The starting design was a 119-residue nanobody that lay across several helices and a short strand of its target, shikimate kinase from Eubacteriales. All structures and binding outcomes here were computed from predicted models of the interface, and none was measured.

Target sequence: MRTIFLIGFMGCGKTTVSLELGSKLKLPVIDSDQLVEEREHKKIRDIFSGSGEEYFRRAETLALKETAGKPAVVSCGGGAVLREENVEIMKREGTVIWLTATPQTILERCSKSNDRPILNGHMNVEYIEGLMRERERHYRAAADLAVETDGKTAGAIAEEIVNWVKR

Starting nanobody: EVQLLESGGGEVQPGGSLRLSCAASGFTSTNPSMSWYRQAPGKQREWVSHIKSLGSTHYAESVKGRFTISRDNAKNTLYLQMSSLRAEDTAVYYCARLLGLNSKPFPVWGQGTLVTVKP

Residues are numbered sequentially along each chain, not by an antibody scheme. From the binder's framework, W47 rested on target T16, L19 and E20, and Q44 on target K26. In CDR1, S33 hydrogen-bonded to target Q34. CDR2 reached target T15, T16, L19, D31 and E37, while CDR3 laid leucines against target I30, Q34 and L35 and paired its R97 with target E38.

In the model, H58Y rendered the binder stickier toward the target. The CDR2 histidine had touched target T15 and hydrogen-bonded to T16. Tyrosine gave up that bond and packed against both threonines, and binder F106 gained contact with target I30. The broader ring may have covered the threonines better. This design became the current lead.

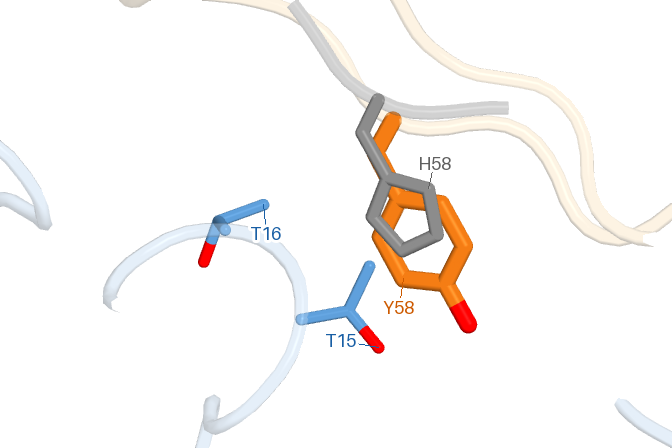
H58Y beside target T15 and T16, with the old side chain gray, the new one orange and target residues blue. Each close-up shows one of several predicted models, with close polar atoms joined by dashes; the discussion ignores those that don't recur across predictions.

The L54G variant was predicted to bind more strongly. In the current lead, this CDR2 leucine had leaned on target K43, whereas glycine kept no stable contact. Losing a contact does not explain a gain, though a greasy side chain may have suited these charged loops poorly. L54G was carried forward with H58Y.

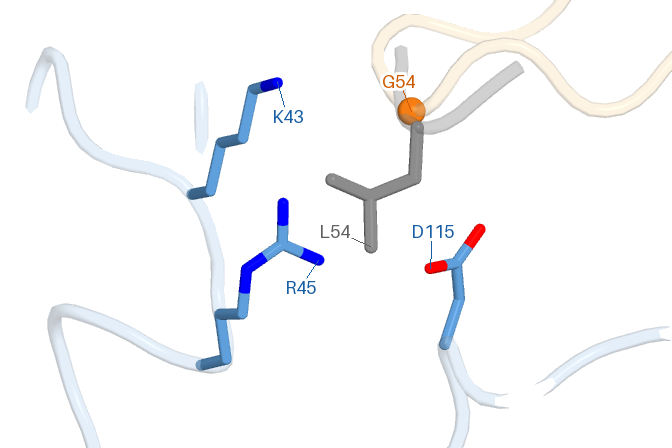
L54G with target K43, R45 and D115.

Introducing H50L lowered predicted binding sharply. Both side chains met target L19 from CDR2, but with leucine, binder R45 lost its backbone hydrogen bond to target S23, and binder L99 left target Q34 and E38. Histidine's flat, polar ring perhaps helped seat the wider interface, and it was retained.

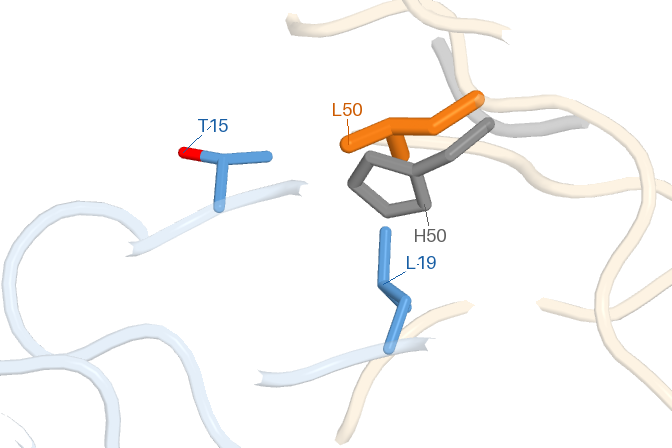
H50L with target T15 and L19.

For G100R+L101K, the computed verdict was strongly favorable. In CDR3, G100 had only grazed target E38, while arginine packed against target R39 and E66 and formed a salt bridge with E66, despite the positive charge of R39 nearby. Binder L101 had contacted target L35 and E66, but lysine found no lasting partner.

The pose also shifted: binder L98 reached target I30, and binder S33 now bonded to target Q34 through its backbone. The links from binder K52 to target D31 and from binder R45 to target S23 disappeared. The new salt bridge was a plausible source of the gain, but this design alone could not separate the mutations. Both entered the current lead.

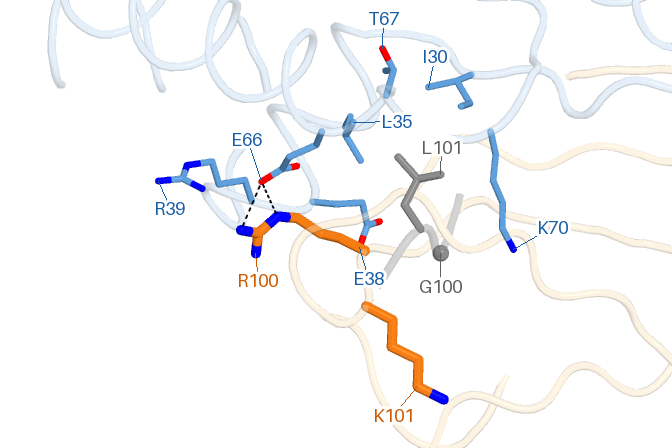
G100R+L101K with target residues including L35, E38, R39 and E66.

Variant K104D was predicted to be severely affinity-lowering. The CDR3 lysine had hydrogen-bonded to the backbone of target A68, and with aspartate the binder could not be placed reliably. Aspartate cannot donate such a bond, and its charge may also have been unwelcome near target E66.

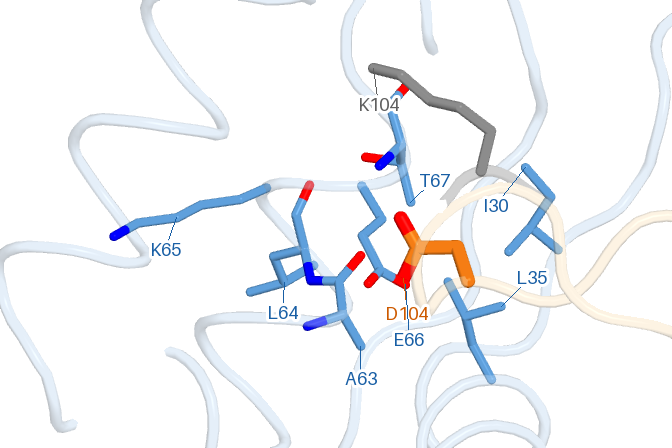
K104D laid onto the earlier design's pose, near target residues including K65, E66 and T67.

Modelled engagement of the target by the R100G variant waned greatly. Glycine lost the arginine's contacts with target R39 and E66, and binder L98 left target I30 and Q34. The salt bridge from binder K52 to target D31 returned without making up the loss. Because binder K101 was still present, this reversal pointed to R100 as the main source of the earlier gain.

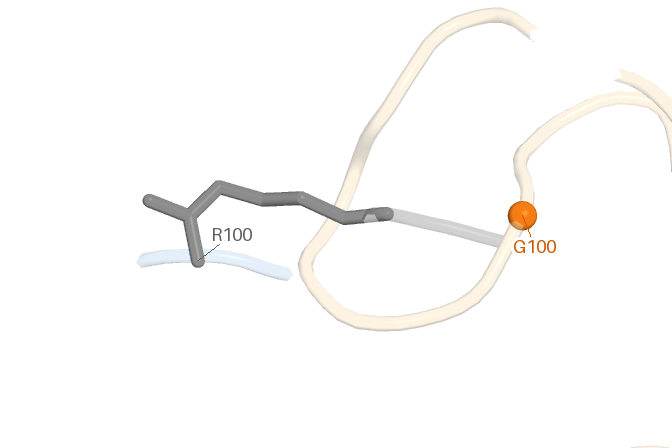
R100G, with the old binder laid onto the new pose and no target residue near enough to draw.

R97N made the modelled binder far less sticky. The CDR3 arginine had formed a salt bridge with target E38, whereas the shorter, neutral asparagine held no steady contact. New bonds elsewhere, including one from binder S56 to target D115, did not compensate, suggesting that the charge pair was an anchor.

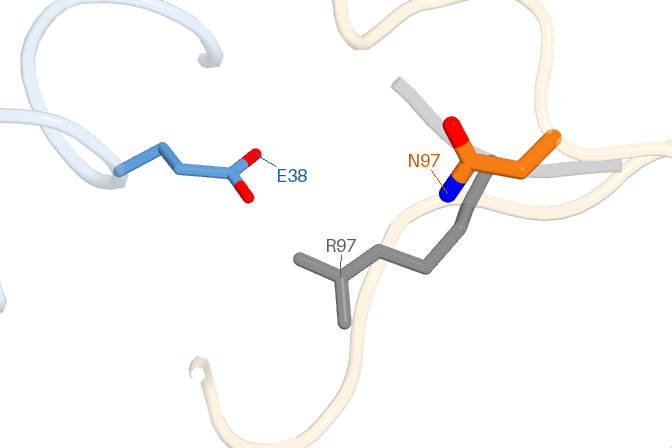
R97N with target E38.

The L99Y variant was expected to bind about as strongly as the current lead. By now this CDR3 leucine only brushed target L35 and E38, and tyrosine made no persistent contact. Other contacts shifted, with binder R100 reaching target E38, but position 99 itself seemed to contribute little. The mutation was not kept.

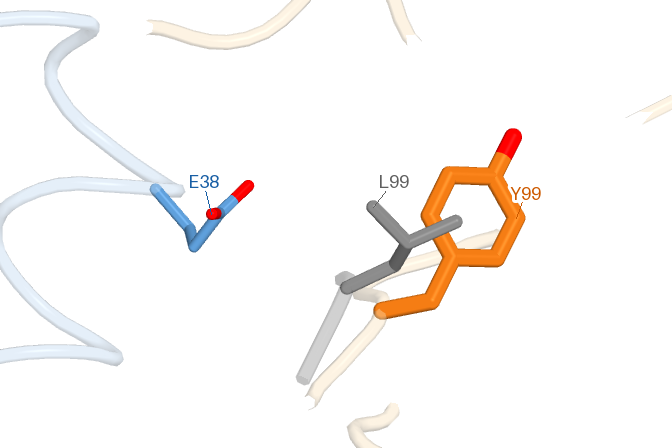
L99Y with target E38.

Introducing T30Y left predicted binding essentially intact. The CDR1 threonine had touched target H41, while tyrosine spread over target E37, E38, H41 and K42 and hydrogen-bonded to E38. Binder Y58 meanwhile lost target T16, possibly offsetting the benefit. A wider footprint did not make a better design, and T30 stayed.

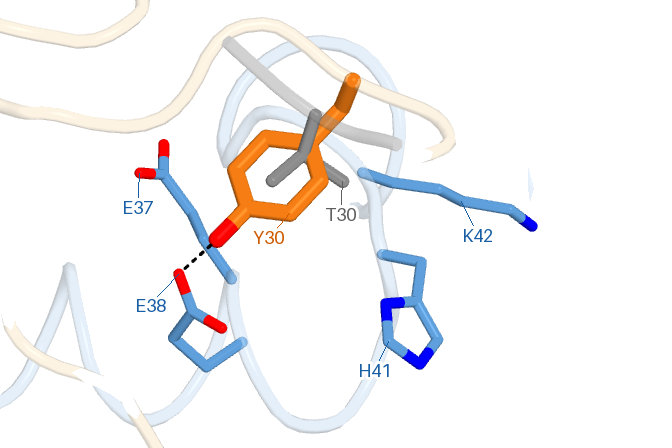
T30Y with target E37, E38, H41 and K42.

For P105T, the computed verdict was strongly unfavorable. This CDR3 proline had nestled among target I30, L35, E66 and T67, of which threonine kept only L35. Its binder neighbors S103 and K104 also lost their holds on target E66 and A68. The rigid ring probably both filled a partly hydrophobic patch and braced the loop.

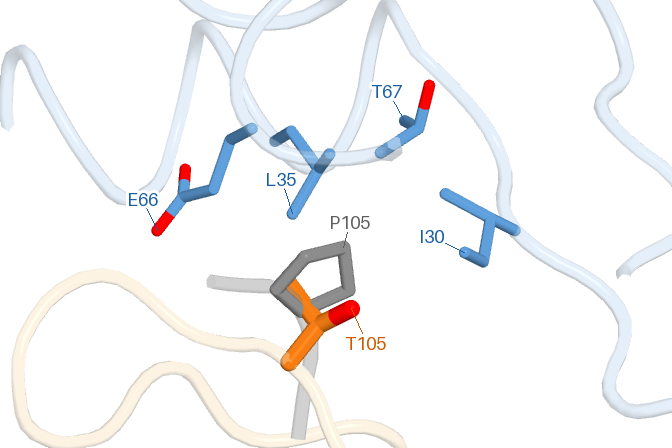
P105T with target I30, L35, E66 and T67.

Variant K52N+R100G came out with much lower predicted affinity. Binder K52 had packed against and hydrogen-bonded to target T15, and binder R100 had paired with target E66. Without them, no trustworthy binding pose emerged. Since R100G was already very damaging alone, the cost of K52N remained unknown.

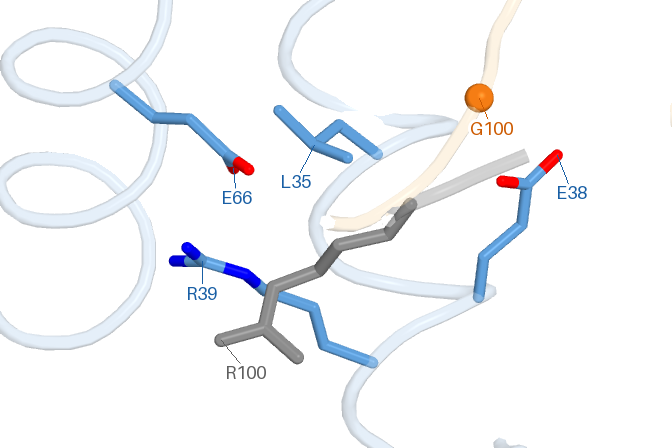
The R100G site of K52N+R100G, with target L35, E38, R39 and E66.

Predicted engagement by the R97Y variant fell steeply. Tyrosine merely skimmed target Q34 and E38, the salt bridge to E38 was gone, and binder S33 and L98 lost interactions with target Q34. Both a small and a bulky neutral replacement had now fared badly, implying that position 97 needed arginine's charge and reach.

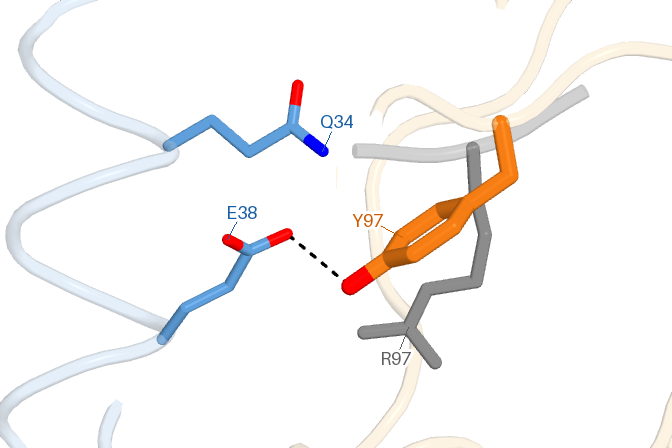
R97Y with target Q34 and E38.

G54R left the modelled binder about as sticky as before. Glycine had scarcely met target D115, while arginine lay against D115 and R116, where repulsion from R116 may have cancelled any benefit. Tolerance of so long a side chain suggested that leucine's earlier drawback was not size alone. The current lead kept glycine.

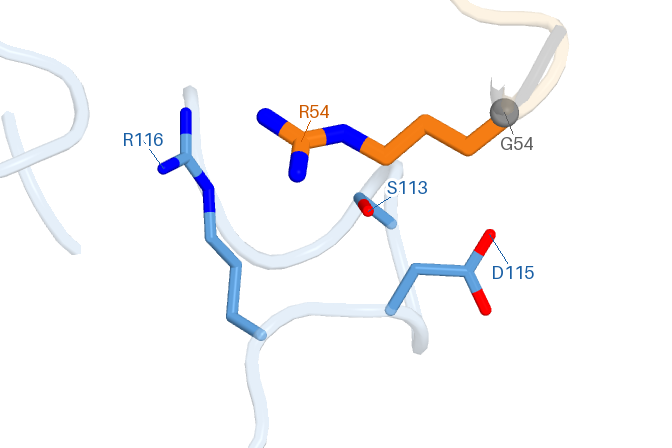
G54R with target S113, D115 and R116.

The S29T+Y58H variant was predicted to bind roughly as strongly as the current lead. In CDR1, serine had grazed target H41, and threonine grazed both E38 and H41. Histidine 58 regained its hydrogen bond to target T16, and binder E61 gained a backbone hydrogen bond to target E20. Tyrosine's earlier advantage may have depended on context, or S29T may have masked its loss. Neither mutation was adopted.

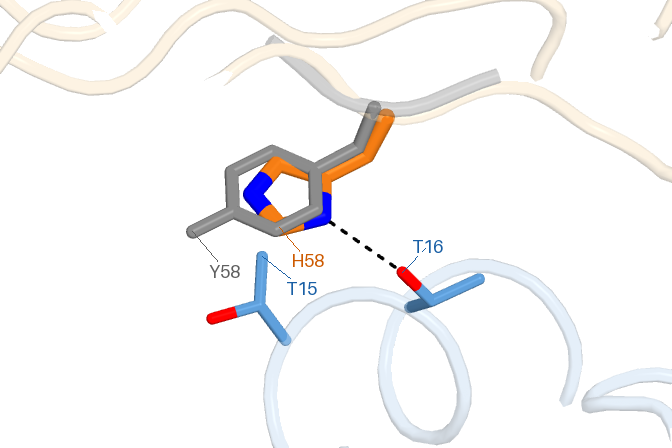
The Y58H site of S29T+Y58H, with target T15 and T16.

Introducing S35E cut predicted binding drastically. This small CDR1 serine had sat just within reach of target L19, and with glutamate the model found no convincing placement for the binder. A larger, charged group was probably hard to accommodate beside that leucine.

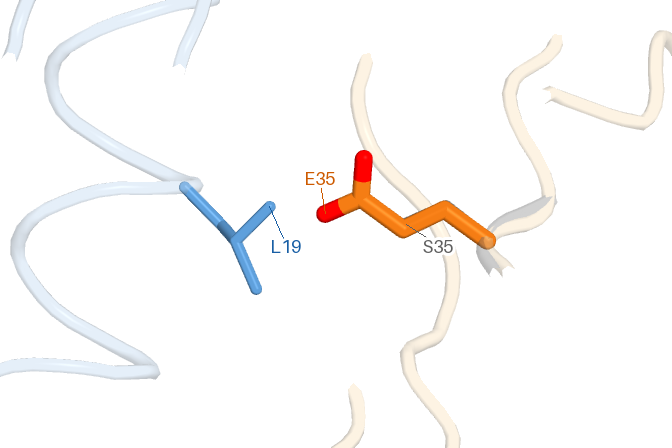
S35E laid onto the earlier design's pose, beside target L19.

For S35K, the computed verdict was also heavily unfavorable. The light touch on target L19 again gave way to an uncertain pose. Since both charges fared poorly, crowding or charge burial seemed a likelier cause than the sign of the charge.

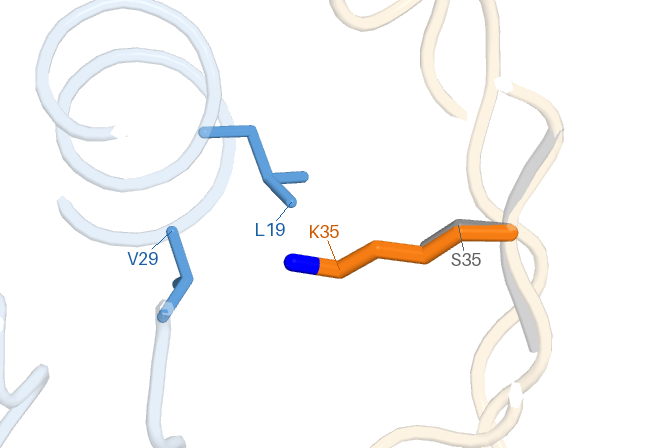
S35K laid onto the earlier design's pose, beside target L19 and V29.

Variant K104R was computed to be affinity-preserving. Arginine kept lysine's hydrogen bond to the backbone of target A68, although binder S103 slipped off target E66. Taken with K104D, this suggested that either long, positive donor could serve here. Lysine remained in the current lead.

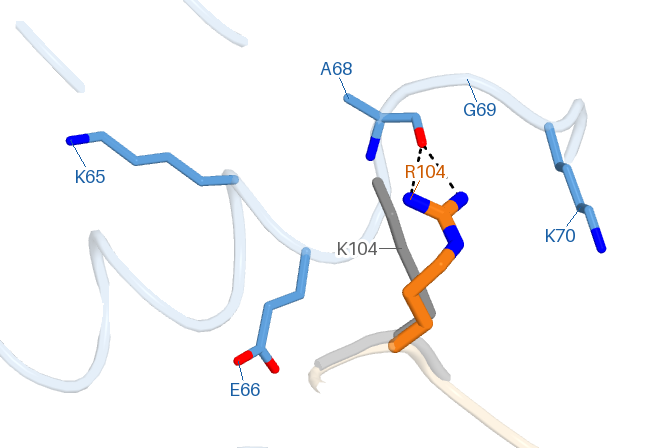
K104R with target K65, E66, A68, G69 and K70.

Modelled engagement by the K52Y+S53H variant dropped sharply. In CDR2, K52 had hydrogen-bonded to target T15 and S53 to target E37, and with rings at both positions the binder had no dependable pose. The added bulk may have disrupted those bonds, but neither mutation could be blamed individually.

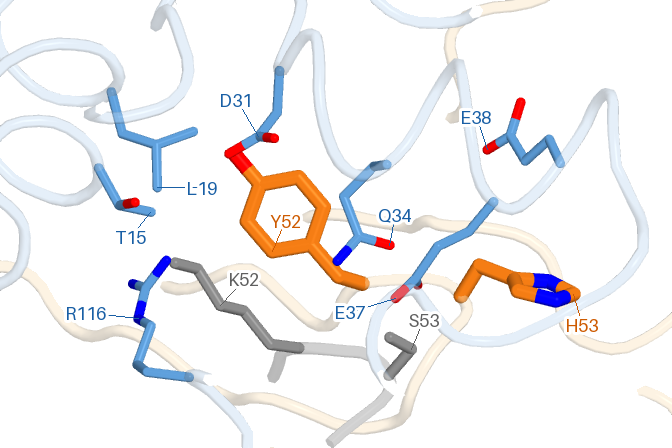
K52Y+S53H with target residues including T15, D31, E37 and R116.

The best design overall carried L54G+H58Y+G100R+L101K. It was predicted to bind far better than the start, with a confidently modelled interface.

Final nanobody: EVQLLESGGGEVQPGGSLRLSCAASGFTSTNPSMSWYRQAPGKQREWVSHIKSGGSTYYAESVKGRFTISRDNAKNTLYLQMSSLRAEDTAVYYCARLLRKNSKPFPVWGQGTLVTVKP

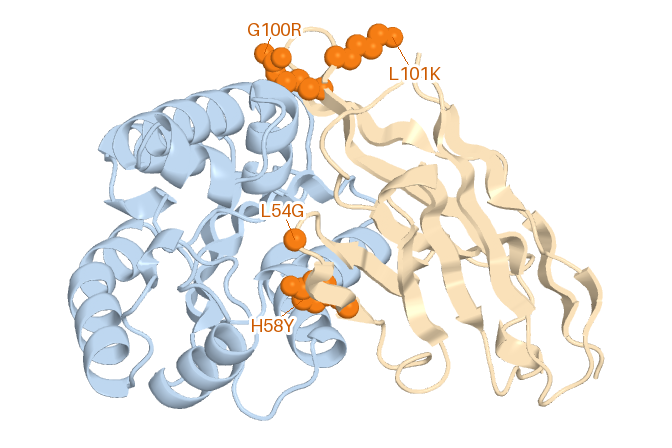
The whole final complex, with the target pale blue, the binder pale orange and side chains that differ from the start as orange spheres.

Against this target, the predictions favored a CDR3 with arginines at 97 and 100 to pair with target E38 and E66, proline at 105 against target I30 and L35, and lysine or arginine at 104 to reach the backbone of target A68. Near target L19, they favored histidine at binder position 50 and a small, uncharged serine at 35. Binder K52 and S53 supplied hydrogen bonds that appeared worth keeping, though neither was changed alone, while the packing by binder W47 and L98 went untested.

Tyrosine at binder position 58 helped in at least one context, glycine or arginine suited 54, and positions 29, 30 and 99 tolerated the changes tried without benefit. The predictions argued against removing either anchoring arginine, swapping the proline for threonine, or placing an acid at 104, leucine at 50, a large charged residue at 35, or rings at both 52 and 53.